Nanobody variants against a DUF1830 domain-containing protein from Oscillatoriaceae

Target sequence: MIETCESSLATSVEEVLCFYTNASTEIQIIRIENTQNIKLERIVFPSEKLLFVGESKAQLEIYTGSKGKEMLFDTIPCASLKLKN

Starting nanobody, numbered sequentially like the target rather than by an antibody scheme: DVQLVESGGGLVNPGGSLRLSCAASGRTSSIYISGWFRQAPGKEREFVVAIFKQGFTLDAVSLEGRFTISRDNAKNTVYLQINSLRPEDTAVYYCASTRSAYLNIQELDENFDYWGQGTLVTVSS

Predicted starting complex, target first:
Amino acid sequence: MIETCESSLATSVEEVLCFYTNASTEIQIIRIENTQNIKLERIVFPSEKLLFVGESKAQLEIYTGSKGKEMLFDTIPCASLKLKN
Amino acid sequence: DVQLVESGGGLVNPGGSLRLSCAASGRTSSIYISGWFRQAPGKEREFVVAIFKQGFTLDAVSLEGRFTISRDNAKNTVYLQINSLRPEDTAVYYCASTRSAYLNIQELDENFDYWGQGTLVTVSS
């Protein structure tokens, strides 16, 4: 059988405009994990609503806890945060 | 140390169009989001539109798509195309930019670090 050895072009990363709100009552720190770097890090107070751009395959990490002892509470794929019309 | 200068304002007839320019100088490589605001006489300044460096745009729903932002990176210039002008569009238009990679949508103008002096658009009635 024939196998196509084709052009695999992994030169661009799909990005999405994300919307996130801290719907909890706790202060959060959010971080976006990329391949080797954190691209976004921000404290998010309860009820804050943020727009940011993330890679569709990246995860938004949510940390909570005391200063200096923050622990990972959740991760959310940026693709699931895509801003809806 | 980013400076923003708007130009292109003036008097136009209803139904007309106008293109505003915002030239940026200084440490422009740190700009992540650029946008336009406007302030009509006696009113609060309001958000019009913004563009992220990746090309995504955000616009005020009440303006019904009549305002389009675009960018020419070679000239460090951001544009606002205003179509189907109405007397209610009479305002001073401000260019703004920020180094932040995010927008808090509850206080949009608080996200922006740098502001121009504004350019007046007058739509005859």
């Amino acid at each position: 059988m024939i196998e196509t050895c084709e052009s695999s072009l992994a030169t661009s990363v799909e990005e999405v405009l994300c919307f996130y709100t801290n719907a909890s009552t706790e202060i959060q720190i959010i971080r976006i994990e990329n391949t080797q770097n954190i691209k976004l890090e921000r404290i998010v107070f309860p009820s804050e609503k943020l727009l940011f751009v993330g890679e569709s395959k990246a995860q938004l990490e949510i940390y909570t806890g005391s200063k200096g002892k923050e622990m990972l509470f959740d991760t959310i794929p940026c693709a699931s945060l895509k801003l809806k019309n | 140390d980013v400076q923003l200068v708007e130009s292109g304002g003036g008097l136009v007839n209803p139904g007309g169009s106008l293109r505003l320019s915002c030239a940026a100088s200084g440490r422009t490589s740190s700009i992540y989001i650029s946008g336009w605001f406007r302030q009509a006489p006696g009113k609060e300044r309001e958000f019009v539109v913004a563009i992220f460096k990746q090309g995504f745009t955000l616009d005020a729903v009440s303006l019904e798509g009549r305002f389009t932002i675009s960018r020419d990176n070679a000239k460090n210039t951001v544009y606002l195309q205003i179509n189907s002008l109405r007397p209610e569009d009479t305002a001073v238009y401000y260019c703004a930019s920020t180094r932040s990679a995010y927008l808090n949508i509850q206080e949009l103008d608080e996200n922006f670090d740098y502001w121009g002096q504004g350019t007046l658009v007058t739509v005859s009635s």

All structures and binding outcomes here are computed predictions, not measurements.

1. With F52->W and L58->F in CDR2, the nanobody is expected to be a stronger binder. W52 keeps the old contacts with target L17 and V53 and adds L51, while F58 stays against target L51 and reaches loop residue L83. The larger rings plausibly cover more of this nonpolar surface, though their separate contributions are unknown. This design becomes the template, the base for further swaps.

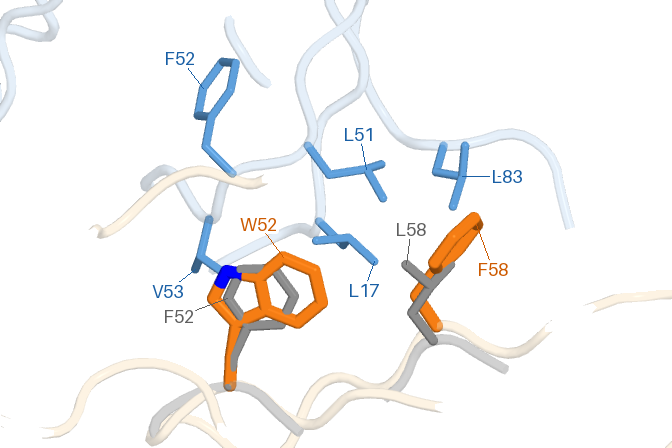
F52->W and L58->F near target L17, L51, V53 and L83, with old side chains gray, new ones orange and target residues blue. Only one of the repeated predictions is pictured each time, with dashes for its possible hydrogen bonds; the text goes by what most predictions agree on, which may be fewer bonds.

2. Q54->L with L103->Q has a strongly negative predicted effect. In the template, Q54 in CDR2 lies against target V53, and L103 in CDR3 forms a backbone hydrogen bond with target L51. The variant cannot be placed reliably, so its contacts are unknown. Glutamine could make the same backbone bond, leaving no clear explanation. The template stays.

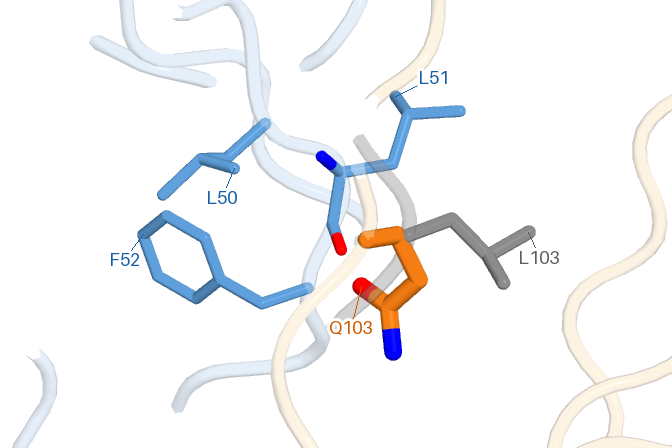
L103->Q near target L50, L51 and F52, overlaid on the template's pose.

3. F58->D, Y102->L and I105->E together give what is expected to be a much weaker binder, with no dependable pose. Template F58 covers target L51 and L83, Y102 meets L40 and R42, and I105 sits among F19, K49 and L51. Putting carboxylates on largely nonpolar surface probably costs hydration without replacing the packing, and leucine also removes the ring at 102. The swaps are dropped.

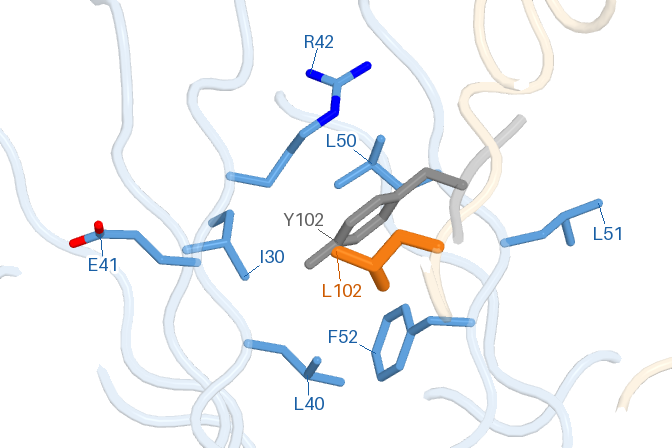
Y102->L near target I30, L40, R42 and F52.

4. For Q54->W, L103->F and I105->W, the predicted effect is strongly negative. The model settles on no arrangement to replace the contacts of Q54 with target V53, L103 with L51, and I105 with F19, K49 and L51. Every swap adds bulk. Tryptophan at 105 might crowd the neighboring backbone bond to target K49, but this step cannot single it out. The template is unchanged.

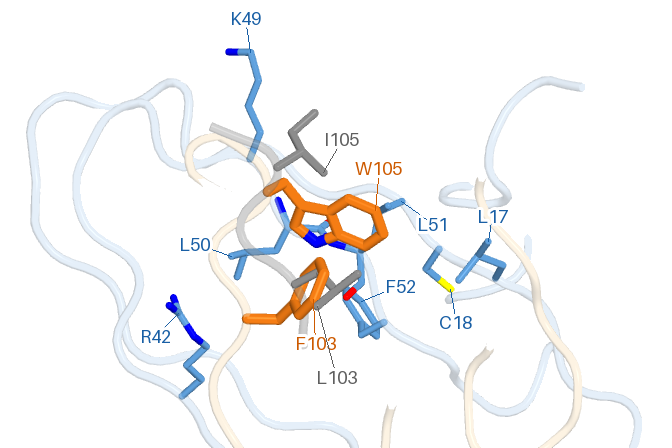
I105->W and L103->F near target K49, L50, L51 and F52, overlaid on the template's pose.

5. The variant carrying Q54->E, Y102->R and L103->F is expected to bind far more weakly and is set aside. Its position on the target is uncertain. Arginine replaces a ring that rested on target L40 and R42, so repulsion from R42 is one possible cause. Another is the new charge at binder position 54, beside nonpolar target V53.

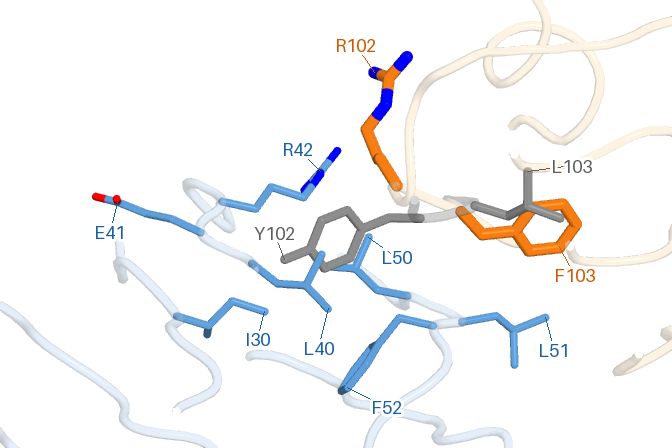
Y102->R and L103->F near target L40, R42, L51 and F52, overlaid on the template's pose.

6. W52->I and I105->E have a large negative predicted effect, and no trustworthy complex emerges. Isoleucine offers less surface than the tryptophan spanning target L17, L51 and V53. Glutamate at 105 could in principle pair with target K49, but it would also face F19 and L51. As in step 3, that charge is a suspect, though it is never tested alone. The template stands.

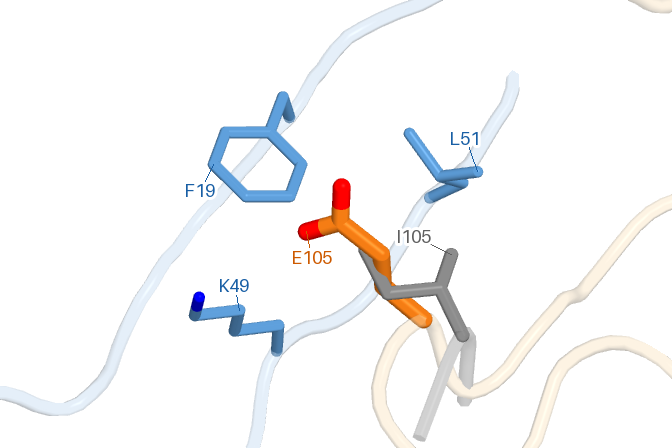
I105->E near target F19, K49 and L51.

7. Combining Q54->E, L103->D and I105->F is expected to make a much weaker binder. The new contacts cannot be read with confidence. Template L103 and I105 hydrogen bond through their backbones to target L51 and K49, much as a strand pairs along a sheet edge. Aspartate is a poor strand former and phenylalanine is bulkier than isoleucine, so either might disturb that pairing. Q54->E may also contribute, and none is kept.

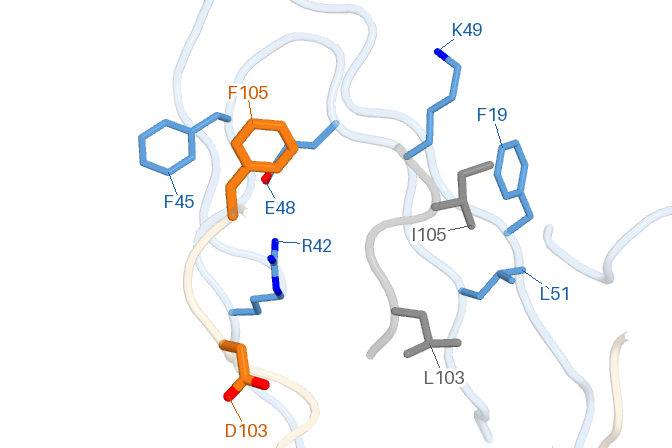
I105->F and L103->D near target F19, E48, K49 and L51, overlaid on the template's pose.

8. With W52->Y, F56->H and Q106->Y, the predicted effect is sharply negative and the pose is unresolved. Template F56 in CDR2 lies across target E15, V16, L17 and V53, sharing the last two with W52. More polar rings may suit this patch poorly. Tyrosine at 106 also removes the amide of a residue that hydrogen bonds to the backbone of target S47 and K49. The template is retained.

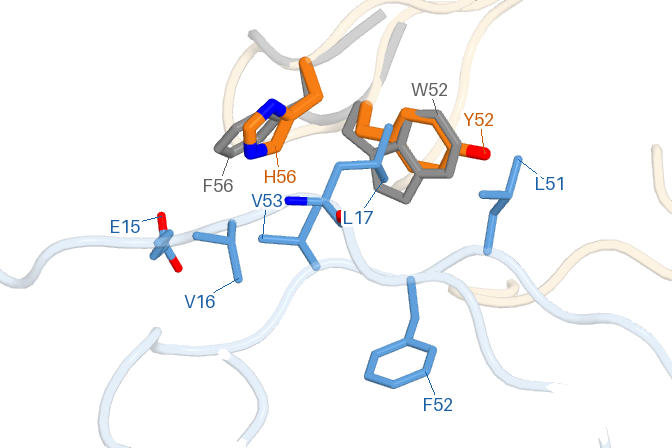
F56->H and W52->Y near target E15, V16, L17 and V53, overlaid on the template's pose.

9. F56->M, F58->M and Y102->E yield an expected weaker binder. M56 touches the same target residues as F56, while M58 keeps L51 but loses L83. E102 stays beside target L40 and forms a salt bridge with R42, and binder Q54 gains contact with target E15. These gains apparently do not repay the exchange of flat rings for flexible chains, so the swaps are discarded.

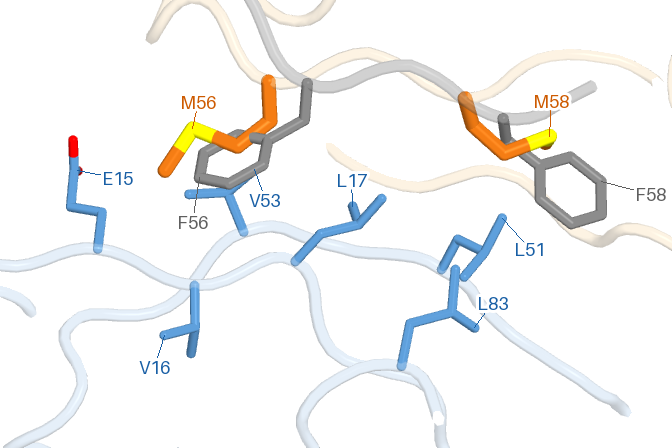
F56->M and F58->M near target V16, L17, L51, V53 and L83.

10. The predicted effect of T57->G, F58->N and L103->W is strongly negative, with no credible placement. T57 only grazes target L17, but glycine could loosen CDR2. Asparagine takes away the nonpolar cover over target L51 and L83, and tryptophan adds bulk beside the backbone bond to L51. Any of these could matter, and the template carries on.

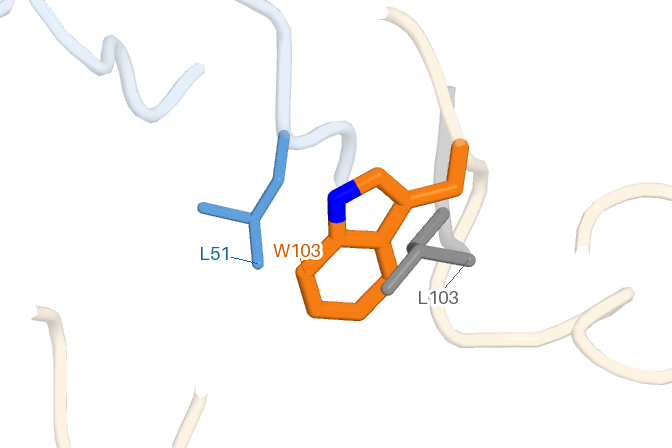
L103->W near target L51.

11. A101->Y, Y102->F and N104->D, all in CDR3, are expected to make a stronger binder. Y101 rests on target L40, which alanine only brushed. F102 keeps target L40 and R42 and adds I30 and F52, perhaps settling further into nonpolar surroundings without the hydroxyl. D104 still touches target L50 but trades a hydrogen bond with E48 for a nearby like charge. Elsewhere, binder Q54 meets target E15 and Q106 loses its bond to S47. The added packing may outweigh these costs, though no swap is isolated. This is the new template.

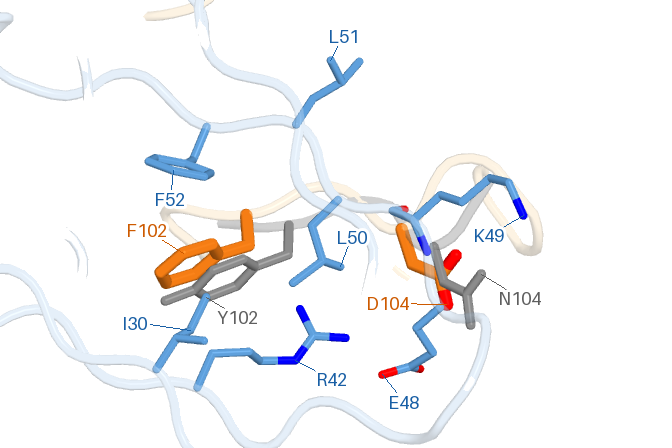
Y102->F and N104->D near target I30, R42, E48, L50 and F52.

12. T98->S, E107->F and N111->E in CDR3 have an essentially neutral predicted effect. None of the old residues touches the target consistently, nor does S98. F107 now meets target L51 and E111 forms a salt bridge with R42. Binder F102 and D104 gain contact with target L50 and E48 respectively, while Q106 loses its hydrogen bond to the K49 backbone. The new contacts bring no net gain, and the template stays.

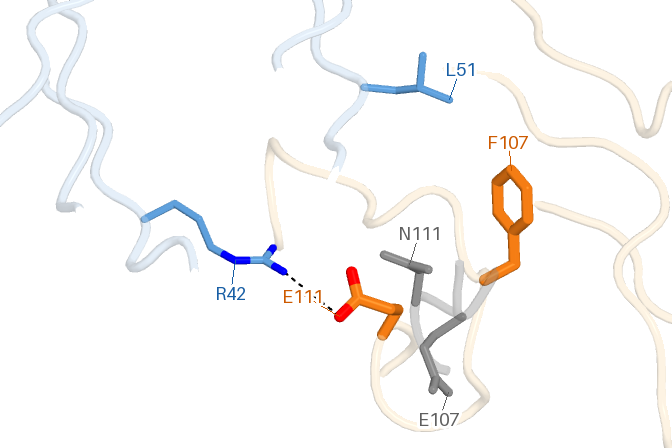
N111->E and E107->F near target R42 and L51.

13. After Y101->T, L103->H and D104->E, the design is expected to be a far weaker binder, and its pose is indeterminate. Threonine gives up the ring against target L40, and histidine puts a polar side chain beside the backbone bond to L51. The longer glutamate might also bring its charge closer to target E48. The causes cannot be separated, and the swaps are not kept.

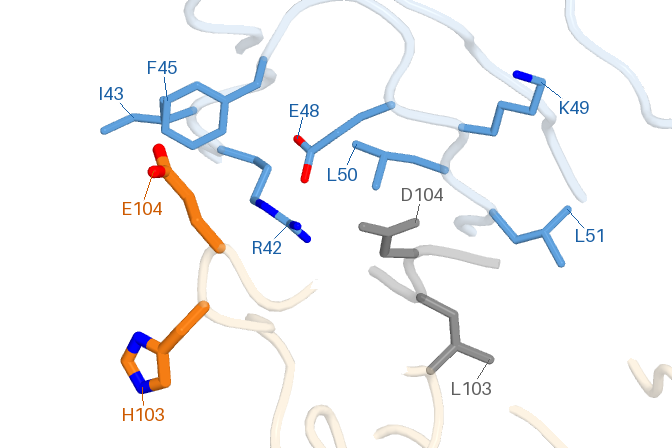
D104->E and L103->H near target R42, E48, L50 and L51, overlaid on the template's pose.

14. F56->P, L103->F and I105->L leave predicted binding about unchanged. P56 retains only target V53, losing E15, V16 and L17. F103 keeps the backbone bond to target L51 and adds packing against it, while L105 reproduces the isoleucine's contacts. Binder D104 gains a salt bridge with target R42, but Q54 and Q106 lose hydrogen bonds to E15 and K49. Gains may offset losses. Phenylalanine at 103 is tolerated here, so it need not explain steps 4 and 5. The template remains.

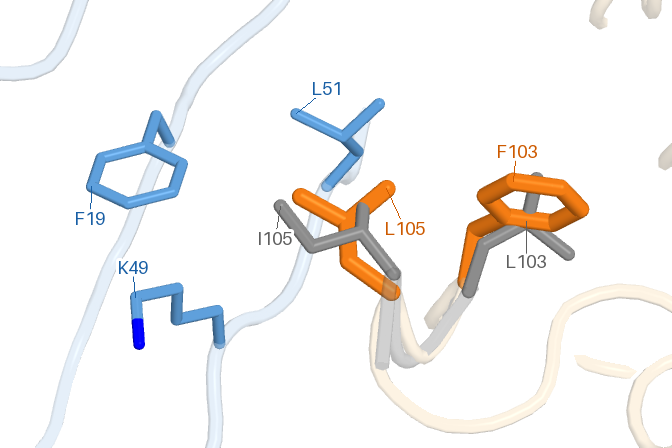
I105->L and L103->F near target F19, K49 and L51.

15. For Y32->V, W52->F and Y101->F, the predicted effect is close to nil. Y32 in CDR1 only skims target V53, and valine makes no lasting contact. Binder F52 holds the tryptophan's partners, target L17, L51 and V53, and adds the target's own F52. F101 meets target L40 as tyrosine did, while binder Q54 loses its hydrogen bond to E15. Either ring seems adequate at 52 and 101 in this setting. The template is kept.

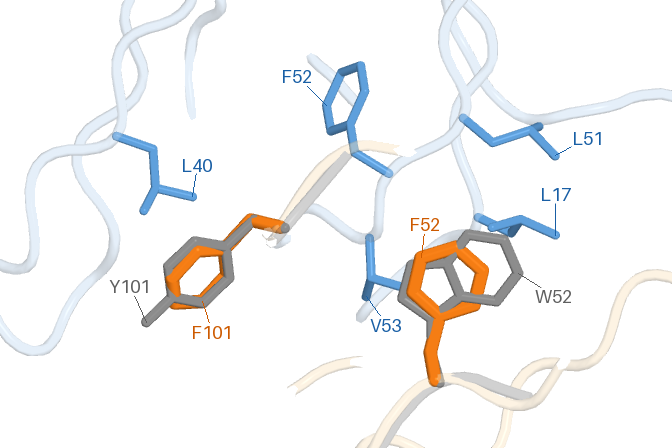
W52->F and Y101->F near target L17, L40, L51, F52 and V53.

16. The nanobody with Q106->R and E107->F is expected to bind about as well as the template. R106 gives up the hydrogen bond to the backbone of target K49, instead lying along S47, E48 and K49 and forming a salt bridge with E48. F107 finds no consistent partner this time, and binder F102 loses target L40. The charge pair suits this polar edge but may merely replace what is lost. Neither swap is adopted.

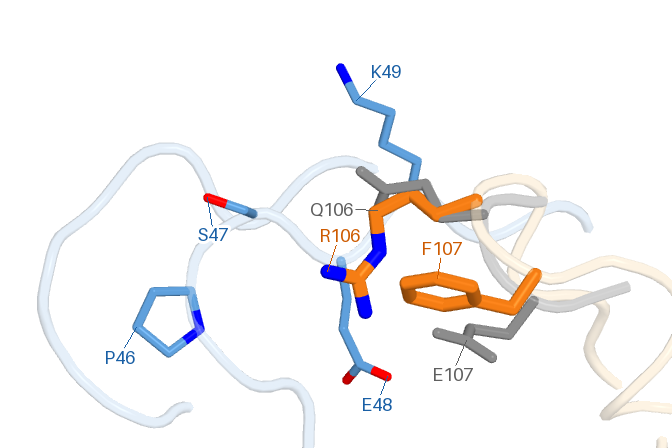
Q106->R and E107->F near target S47, E48 and K49.

17. F56->L, F58->L and L103->Y have a strongly negative predicted effect, leaving no well-defined complex. The leucines replace rings lying over target E15, V16, L17, V53 and L51, and tyrosine adds a polar ring beside the backbone bond to L51. The starting design has L58, and step 14 tolerates losing F56, so the cause may be their combined loss or Y103. The template holds.

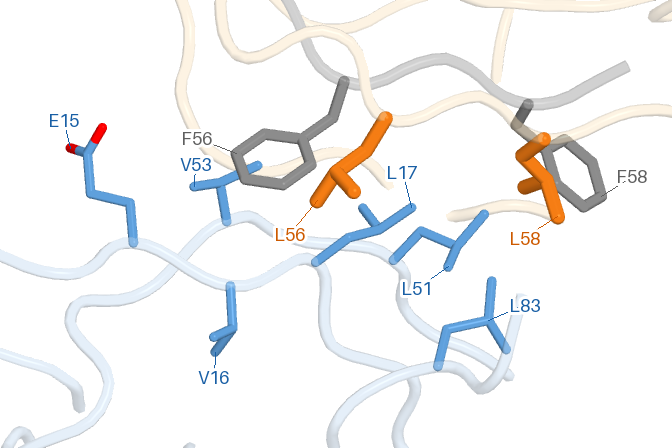
F56->L and F58->L near target V16, L17, L51, V53 and L83.

18. With I33->V, E107->F and N111->E, the nanobody is expected to be a stronger binder. Neither residue at 33 in CDR1 steadily touches the target. As in step 12, F107 gains target L51 and E111 pairs with R42. Binder Y101 now also reaches target I32 and F52 and hydrogen bonds to the V53 backbone, while D104 loses L50 and Q106 its bond to K49. This variant differs from that of step 12 only in having V33 and retaining T98, so one or both may indirectly help seat CDR3. It becomes the template.

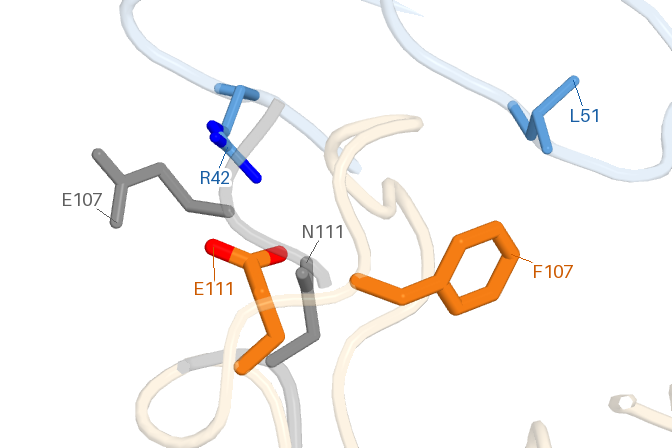
E107->F and N111->E near target R42 and L51, with the previous binder overlaid on the new pose.

The best design overall comes from step 18 and carries I33->V, F52->W, L58->F, A101->Y, Y102->F, N104->D, E107->F and N111->E. Its interface is modelled with confidence, and it is expected to be a much stronger binder than the start.

Final sequence: DVQLVESGGGLVNPGGSLRLSCAASGRTSSIYVSGWFRQAPGKEREFVVAIWKQGFTFDAVSLEGRFTISRDNAKNTVYLQINSLRPEDTAVYYCASTRSYFLDIQFLDEEFDYWGQGTLVTVSS

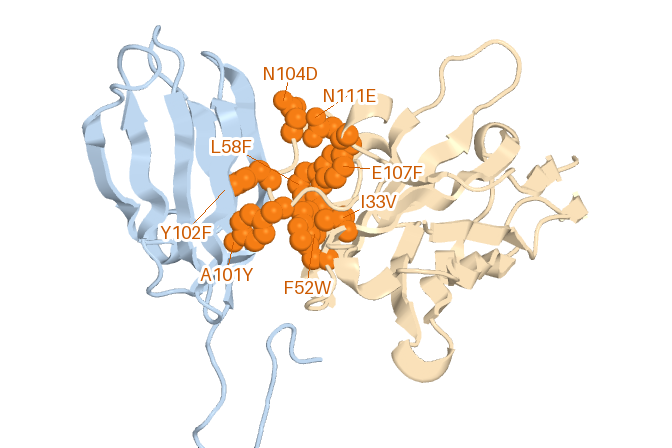
The final complex, with the target pale blue, the binder pale orange and side chains that differ from the start as orange spheres.

The predictions favor broad nonpolar coverage of the target's strands. In CDR2, they favor tryptophan or phenylalanine at 52 and phenylalanine at 56 and 58, covering target V16, L17, L51, V53 and L83, with Q54 hydrogen bonding to target E15. In CDR3, they favor rings at 101 and 102 against target I30, I32, L40 and F52, with F102 also reaching L60.

Binder positions 103 and 105 pair with the backbone of target L51 and K49. Leucine or phenylalanine fits at 103, and isoleucine or leucine at 105. F107 over target L51 and E111 opposite R42 belong to the best design, though they bring no predicted gain alongside T98->S. D104 is tolerated despite its closeness to target E48.

The predictions disfavor combinations that put charged or polar side chains at binder positions 58, 103 or 105, large rings at 105, or a non-aromatic residue at 102, as well as those replacing both F56 and F58. A new salt bridge is no assurance of better predicted binding. Because every step changes several residues, these preferences are inferences from combinations.